The antibody Fv in this run covered a patch of a heme-binding protein from Marinobacter nauticus made of two helical stretches and the loop that ends the target chain. VH lay over a largely hydrophobic part of that surface, VL faced a more charged helix, and the terminal loop ran between them.

Target sequence: MQLVQAAVAKAEALDLKIAVSLASPSGEVVAFVKMHGALLVSVEMSEIKARSAAGLGIDAEVTEKMLDSFPLRVRDGLLRTKSVCLVRGGLPIFYKGALVGGMGVSGGTEEQDLECARESLCSVPDFSTRPI

Starting design: VH: DVQLQESGPSLVKPSQTLSLTCSVTGDSVTSGYWSWIRKFPGNRLEYMGYVYRNIYIDYNPSLKSRISITRDTSKNQYYLDLNSVTTEDTATYYCANNFFRYWGQGTLVTVSA VL: DIVLTQSPATLSVTPGNSVSLSCRASQSISRELHWYQQKSHESPRLLIKYARHRMSGIPSRFRGRGRGTRFRLSINSVETEDFGMYFCQQAYSEPFTFGGGTKLEIK

The predicted pose of the binder on its target:
Amino acid sequence: MQLVQAAVAKAEALDLKIAVSLASPSGEVVAFVKMHGALLVSVEMSEIKARSAAGLGIDAEVTEKMLDSFPLRVRDGLLRTKSVCLVRGGLPIFYKGALVGGMGVSGGTEEQDLECARESLCSVPDFSTRPI
Amino acid sequence: DVQLQESGPSLVKPSQTLSLTCSVTGDSVTSGYWSWIRKFPGNRLEYMGYVYRNIYIDYNPSLKSRISITRDTSKNQYYLDLNSVTTEDTATYYCANNFFRYWGQGTLVTVSA
Amino acid sequence: DIVLTQSPATLSVTPGNSVSLSCRASQSISRELHWYQQKSHESPRLLIKYARHRMSGIPSRFRGRGRGTRFRLSINSVETEDFGMYFCQQAYSEPFTFGGGTKLEIK
């Protein structure tokens, strides 16, 4: 709950309307908030970003580099799922060094979405974006 | 607890390849992030690169043409190869994991004719 | 590459006094800054992650703060065991980078 509140607080500081999703490693959305005025596409994208980060344990930048090494048909196959996302704004959630899920933020630019997610995970005790 | 131990030669001649081994206990090299960092004389630290699980390797662009990081899962070890070394590669080399929670004790490598 | 500038390079202090070390980033790195201590003949030790979260076993006299581009590490009532090198490190983006270090020494 603190993670969602922190992400929304950052979005307010940036004058953004965002959707925030938290997903378990099994892909279940376990928490969700949509700010009033956030677009419908932001709702879906926040969930997809959260699922991708939770399932892979890495962010979209690393995911893209990984997929670039695959044949195009494999890359396309994976991207047609709702479990792999290359749009930035999703980060893995580590609690005391263990992967516990993923956070997805949507509603601003890729940089703004990512900033909201980072502020959340870096500001709440025992949570982190990396296994540290 | 994770423990890391560097091993390899302490003296390497210029133009040769510097090769180091990190032996890991308490976790698998196929799980998480496994890095190399070096400390130059004068206390400057430089991130060299990491390997993530079985799927991705990052190299510092300053070293990209010369560096290779590999692993051997059966021995639970990962390796650093640094090609075409010069005296400017003289440093203490550390292995580390998880950005950078646990560090090895370090091994000094001197590059000298 | 993100440049981290640490100041001062050397800080001389009498045990019992308090000190503050500075780390400045060339661009915003949010709170993704870690502090390490390295004593003579030892490996670096992670003190504080994410600017302000003390690692388990680190005394409460160590306190980190900051975000964006400006970060500080405070040590209240310095003890003799605290002398050594202190490094900041950004974990915001690859390649990860370290500051040049601050040597904390006895006055």
């Amino acid at each position: 709950m603190q993670l969602v509140q922190a992400a929304v607080a950052k979005a307010e500081a940036l004058d953004l309307k965002i959707a925030v999703s938290l997903a378990s490693p099994s892909g279940e959305v376990v928490a969700f908030v949509k700010m009033h005025g956030a677009l419908l596409v932001s709702v879906e994208m926040s969930e997809i970003k959260a699922r991708s980060a939770a399932g892979l344990g890495i962010d979209a930048e690393v995911t893209e580099k990984m997929l670039d090494s695959f044949p195009l048909r494999v890359r396309d196959g994976l991207l047609r799922t709702k479990s792999v996302c290359l749009v930035r704004g999703g980060l893995p959630i580590f609690y005391k060094g263990a992967l516990v899920g993923g956070m997805g933020v949507s509603g601003g630019t890729e940089e703004q979405d990512l900033e909201c997610a980072r502020e959340s995970l870096c500001s709440v005790p025992d949570f982190s974006t990396r296994p540290i | 607890d994770v423990q890391l131990q560097e091993s390899g030669p302490s003296l390497v001649k210029p133009s040769q390849t510097l090769s180091l081994t990190c032996s890991v206990t308490g976790d698998s090299v196929t799980s998480g992030y496994w890095s190399w960092i070096r400390k130059f004389p004068g206390n400057r630290l430089e991130y060299m690169g990491y390997v993530y699980r079985n799927i991705y390797i990052d190299y510092n662009p300053s070293l990209k043409s010369r560096i290779s990081i590999t692993r051997d899962t059966s021995k639970n070890q990962y390796y650093l190869d640094l090609n075409s070394v010069t005296t400017e590669d003289t440093a203490t080399y550390y292995c580390a994991n998880n950005f950078f929670r646990y560090w090895g004790q370090g091994t000094l490598v001197t590059v000298s004719a | 590459d993100i440049v981290l500038t640490q100041s001062p390079a050397t800080l001389s202090v009498t045990p019992g006094n308090s000190v503050s070390l500075s780390c400045r980033a060339s661009q915003s790195i949010s709170r993704e800054l870690h502090w390490y201590q390295q004593k003579s003949h030892e490996s670096p030790r992670l003190l504080i992650k994410y600017a302000r979260h003390r690692m388990s076993g680190i005394p409460s006299r160590f306190r980190g703060r900051g975000r964006g581009t400006r970060f500080r590490l405070s040590i209240n009532s310095v003890e003799t065991e605290d002398f050594g090198m202190y490094f900041c490190q950004q974990a915001y983006s690859e390649p990860f980078t370290f500051g040049g270090g601050t040597k904390l020494e006895i006055k």

All structures and binding effects described here were computed, and none was measured. Numbering runs sequentially along each chain rather than by an antibody convention. Binder residues are marked VH or VL, and unmarked residues belong to the target.

The first variant changed Y to F at position 33 of VH, in CDR-H1, where the tyrosine had rested against P131. After this change, the binder was predicted to bind tighter, and the variant became the working design. The phenylalanine kept P131 and also reached I58. Between a proline and an isoleucine, a ring without a hydroxyl was probably the better match.

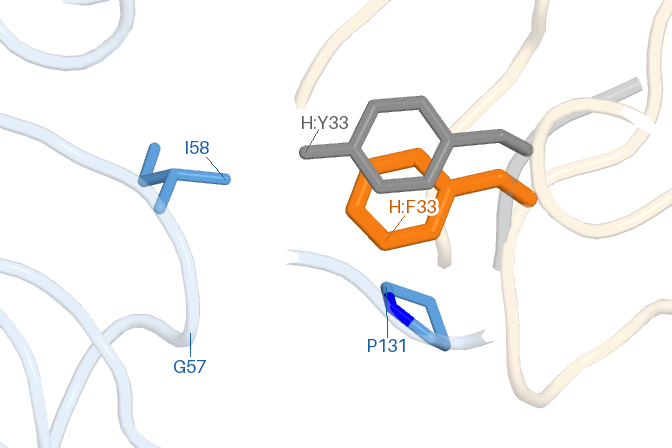
Y to F at VH position 33 beside G57, I58 and P131, with the old side chain gray, the new one orange and target residues blue. These views use one predicted model apiece and draw its polar contacts as dashes; a bond that most other predictions lack is treated as absent in the text.

Next came S to G at position 93 of VL, a CDR-L3 serine that only grazed E61 and R130. This made no difference to predicted binding, and the serine stayed. Glycine still brushed R130, and the side chain seemed to have contributed little.

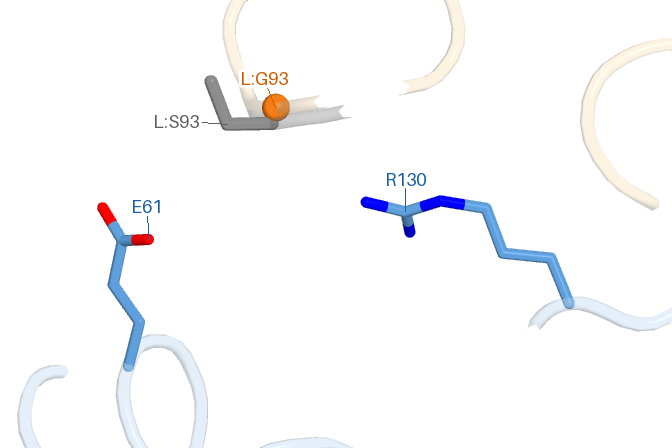
S to G at VL position 93, with E61 and R130.

Another variant changed F to L at position 100 of VH, in CDR-H3, where the ring had only marginal contact with I132. With leucine there, the binder likely ranked below the working design. The leucine made no lasting contact, and the effects spread across to the other chain. VL Y92 and VL E94 lost their bonds to R130, and VL E32 its hydrogen bond to T129, although VL E94 now paired with K65 and VL E32 leaned on R118. The phenylalanine may have supported the loops that held the target's tail.

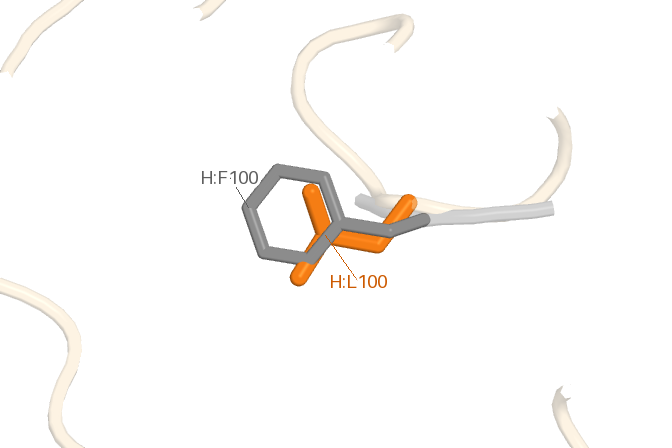
F to L at VH position 100, with no target residue near enough to be drawn.

The following change was Y to F at position 50 of VH, in CDR-H2, where the tyrosine just reached V62. After it, the binder was expected to bind more loosely, so the tyrosine was kept. The phenylalanine had no persistent target contact. VH N98 gained a hydrogen bond to the P131 backbone, but VL Y92 lost its backbone bond to R130, and VL E94 came close to the like-charged E61. The hydroxyl may have helped organize this polar neighborhood.

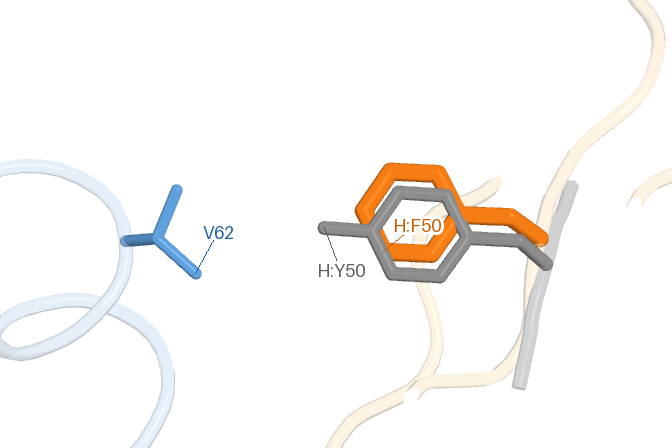
Y to F at VH position 50, with V62.

Then came N to R at position 98 of VH, in CDR-H3. In the working design, the asparagine lay against P131. The change was predicted to improve binding, and it was carried forward. Arginine hydrogen-bonded to the P131 backbone and lay along both P131 and I132, though the VL Y92 backbone bond to R130 dropped out. A long side chain with a donor at its tip plausibly held the backbone more reliably than the short amide had.

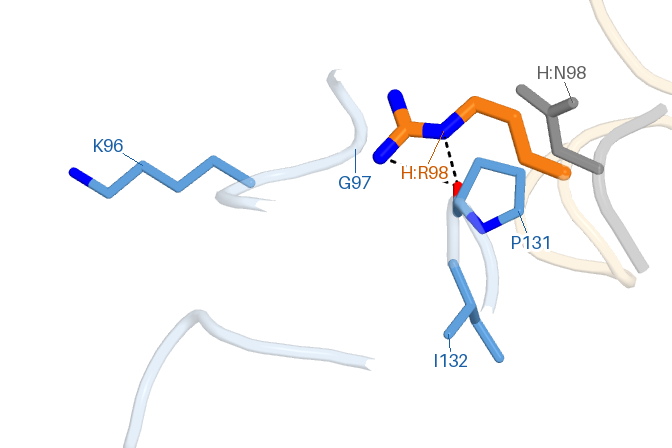
N to R at VH position 98, with K96, G97, P131 and I132.

One variant paired E to D at position 32 of VL with Y to L at position 92 of VL. The CDR-L1 glutamate had formed a salt bridge with R118 and touched C122, while the CDR-L3 tyrosine had packed against R118 and hydrogen-bonded to it. With both changes, the binder likely ranked alongside the working design, and neither was adopted. Aspartate preserved the salt bridge but lost C122. Leucine kept the packing on R118 without the hydrogen bond, and its backbone bonded to R130. Gains and losses may have cancelled.

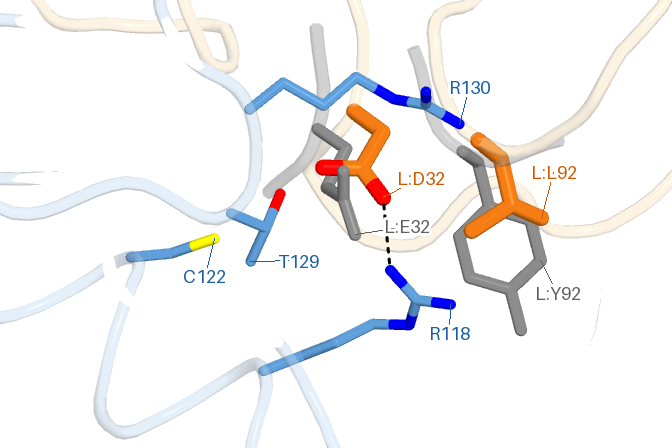
E to D at VL position 32 and Y to L at VL position 92, with R118, C122, T129 and R130.

The next variant changed I to F at position 55 of VH, a CDR-H2 residue that sat on M66. Afterward, the binder was predicted to bind as before, and the working design kept its isoleucine. The ring sat on the same methionine, which apparently accepted either hydrophobic partner.

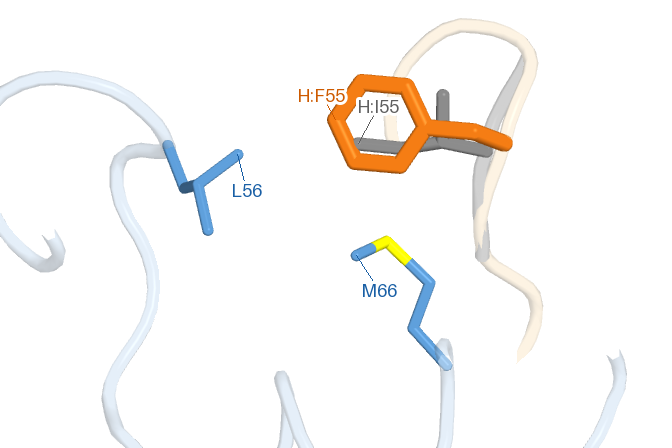
I to F at VH position 55, with L56 and M66.

In CDR-L2, the change was Y to H at position 50 of VL. This tyrosine was heavily engaged, packing against C122, S128 and I132 and hydrogen-bonding to T129 and to the backbone of T129 and R130. The change left computed binding about the same, and it was not retained. Histidine kept only C122 and S128, while VL E32 picked up packing on R118 and VL H53 on P125. The tyrosine's hydrogen bonds may have been worth less than they looked.

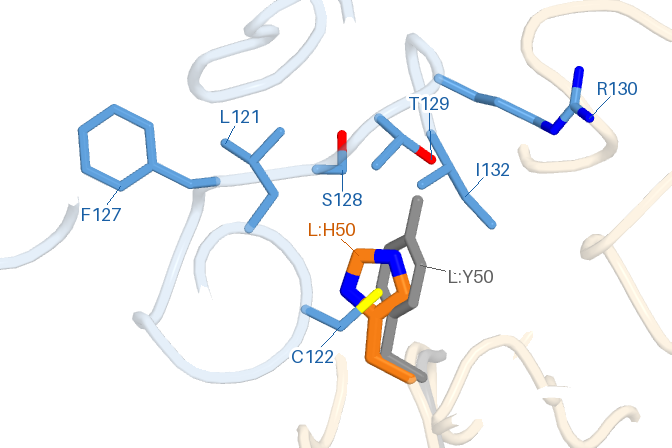
Y to H at VL position 50, with L121, C122, the stretch from F127 to R130, and I132.

A further variant combined Y to K at position 52 of VH with Y to I at position 50 of VL. The VH tyrosine, in CDR-H2, had bonded to the L56 backbone and packed against I58, and the VL tyrosine had held C122 and the tail. With this pair, the binder likely fell below the working design. Lysine only skimmed L56 and I58, isoleucine kept just C122 and S128, and VH R98 lost its packing on P131. New contacts from VL E32 to T129 and from the VL Y92 backbone to R130 did not appear to compensate. Lysine seemed a poor fit for a hydrophobic patch, but neither change was isolated.

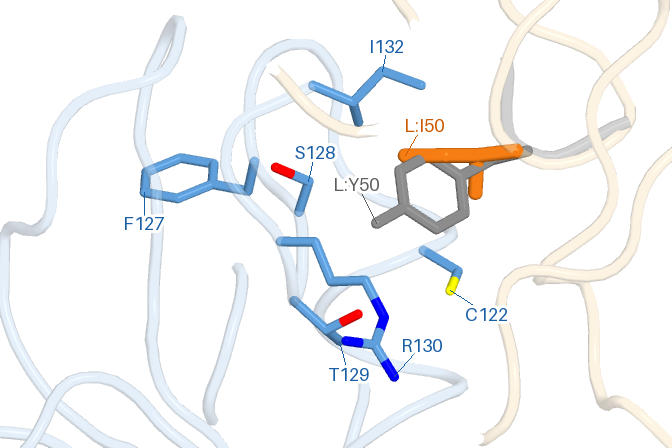
Y to I at VL position 50, with C122, the stretch from F127 to R130, and I132.

Back in CDR-H3, a variant changed F to G at position 99 of VH, where the ring had lain against R130 and P131. After this change, the binder was predicted to bind far more loosely, and the phenylalanine stayed. Glycine scarcely reached P131. VH R98 lost its bond to the P131 backbone, and VL L46 and VL Y50 both lost I132, with only a VL H53 contact to P125 in return. The ring was probably a platform for the whole tail, and glycine may also have loosened the loop.

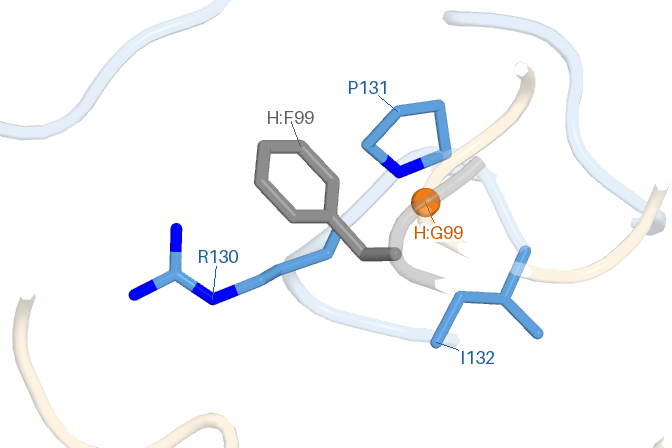
F to G at VH position 99, with R130, P131 and I132.

Then I to F at position 55 of VH returned, together with A to G at position 91 of VL. The isoleucine had rested on M66, and the CDR-L3 alanine had bonded to R130 through its backbone. The pair was expected to improve binding, and both changes entered the working design. Phenylalanine remained on M66, glycine kept the backbone bond, and neighboring VL Y92 regained its own backbone bond to R130. Since the phenylalanine alone had been neutral, the gain pointed to the glycine, either by itself or in combination. Removing the methyl group may have let CDR-L3 settle around R130.

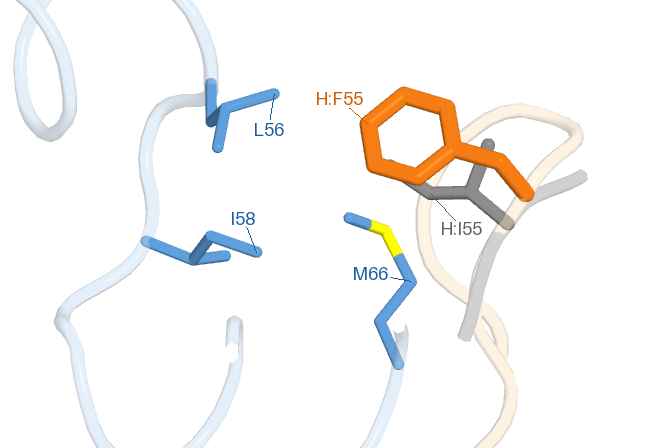
I to F at VH position 55, with L56, I58 and M66.

The next change was R to S at position 52 of VL, a CDR-L2 arginine by then only in glancing contact with S123. With serine, the binder likely ranked level with the working design, which was left as it was. Serine had no regular target contact, and VL H53 lost its hydrogen bond to the C122 backbone. This edge of the interface seemed to bear little load.

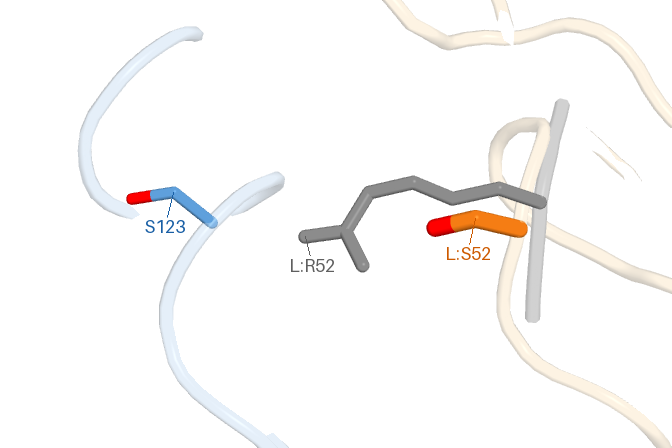
R to S at VL position 52, with S123.

Another variant changed Y to W at position 50 of VL, again replacing the tyrosine that spanned C122 and the tail. After this, the binder was expected to bind more loosely, and the change was dropped. Tryptophan packed against S128 and I132 but lost C122 and the hydrogen bonds, and VL H53 let go of the C122 backbone. Histidine had given up the tyrosine's bonds without a predicted penalty, so the bulk of the indole was the likelier problem.

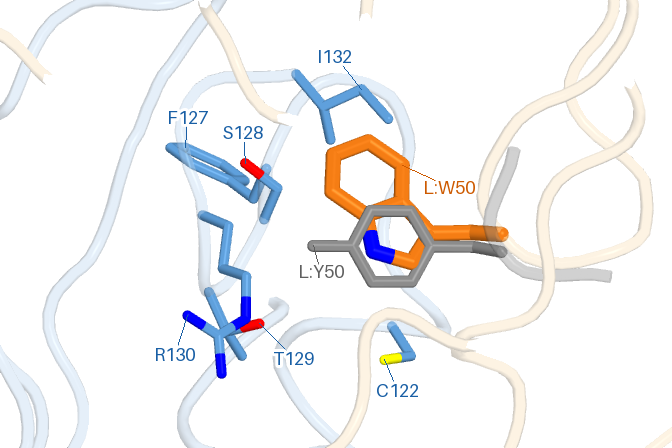
Y to W at VL position 50, with C122, the stretch from F127 to R130, and I132.

The same tyrosine, with the same contacts, was then changed from Y to L at position 50 of VL. This had no appreciable effect on predicted binding, and tyrosine remained. Leucine made only faint contact with C122, F127 and S128. The contacts did not explain why so much could be lost so cheaply, but the result fitted a site more tolerant of smaller residues than of a larger one.

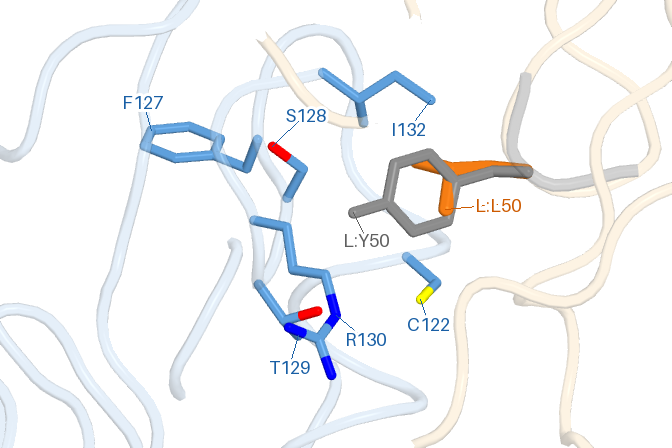
Y to L at VL position 50, with C122, the stretch from F127 to R130, and I132.

In CDR-H3, a variant changed R to I at position 98 of VH, where the arginine packed against P131 and bonded to its backbone. With isoleucine, the binder likely ranked far below the working design, so arginine was retained. Isoleucine still touched P131, and VH F99 gained contact with I132, but the hydrogen bond was gone. Asparagine and arginine could both donate such a bond, which suggested that this position needed a polar donor as well as packing.

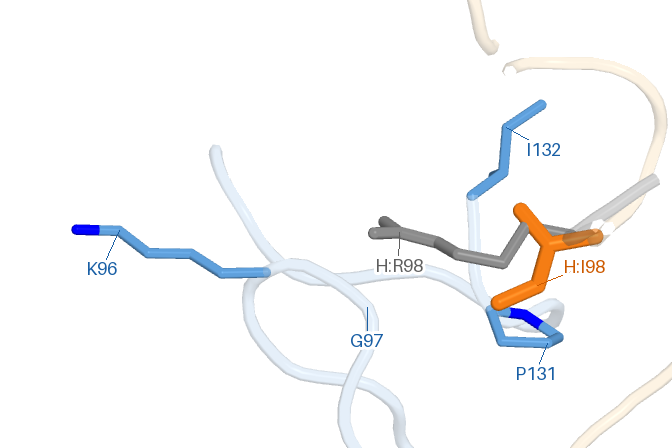
R to I at VH position 98, with K96, G97, P131 and I132.

The best design overall therefore carried VH F33, VH F55, VH R98 and VL G91. It was predicted to bind far better than the starting design, with moderate confidence in the modelled interface.

Final design: VH: DVQLQESGPSLVKPSQTLSLTCSVTGDSVTSGFWSWIRKFPGNRLEYMGYVYRNFYIDYNPSLKSRISITRDTSKNQYYLDLNSVTTEDTATYYCANRFFRYWGQGTLVTVSA VL: DIVLTQSPATLSVTPGNSVSLSCRASQSISRELHWYQQKSHESPRLLIKYARHRMSGIPSRFRGRGRGTRFRLSINSVETEDFGMYFCQQGYSEPFTFGGGTKLEIK

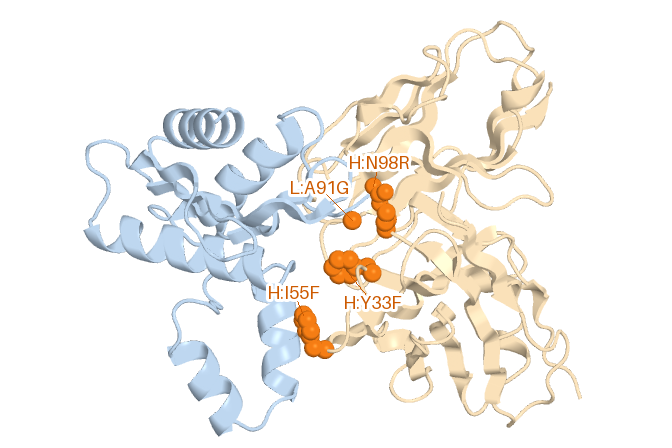
The whole final complex, with the target pale blue, the binder pale orange and the side chains that differ from the start as orange spheres.

Above all, the predictions favored a firm hold on the target's tail, from R130 to I132. That meant an aromatic ring at VH 99 against R130 and P131, a long hydrogen-bond donor at VH 98 for the P131 backbone, and phenylalanine at VH 33 between P131 and I58. Glycine at VL 91, tested only alongside VH F55, was favored where the CDR-L3 backbone met R130. The best model also had VH Y52, VH F55 and VH Y56 covering the patch from L56 to M66, and complementary charges on the helix, with VL E32 facing R118 and VL R31 and VL R67 facing E119, though the need for those charges was not tested.

Serine at VL 52, glycine at VL 93, and histidine or leucine at VL 50 were tolerated without predicted gain. The predictions argued most strongly against removing the ring at VH 99 or placing isoleucine at VH 98. They also disfavored tryptophan at VL 50, lysine at VH 52 combined with isoleucine at VL 50, and trimming VH F100 or VH Y50, both of which seemed to matter despite hardly touching the target.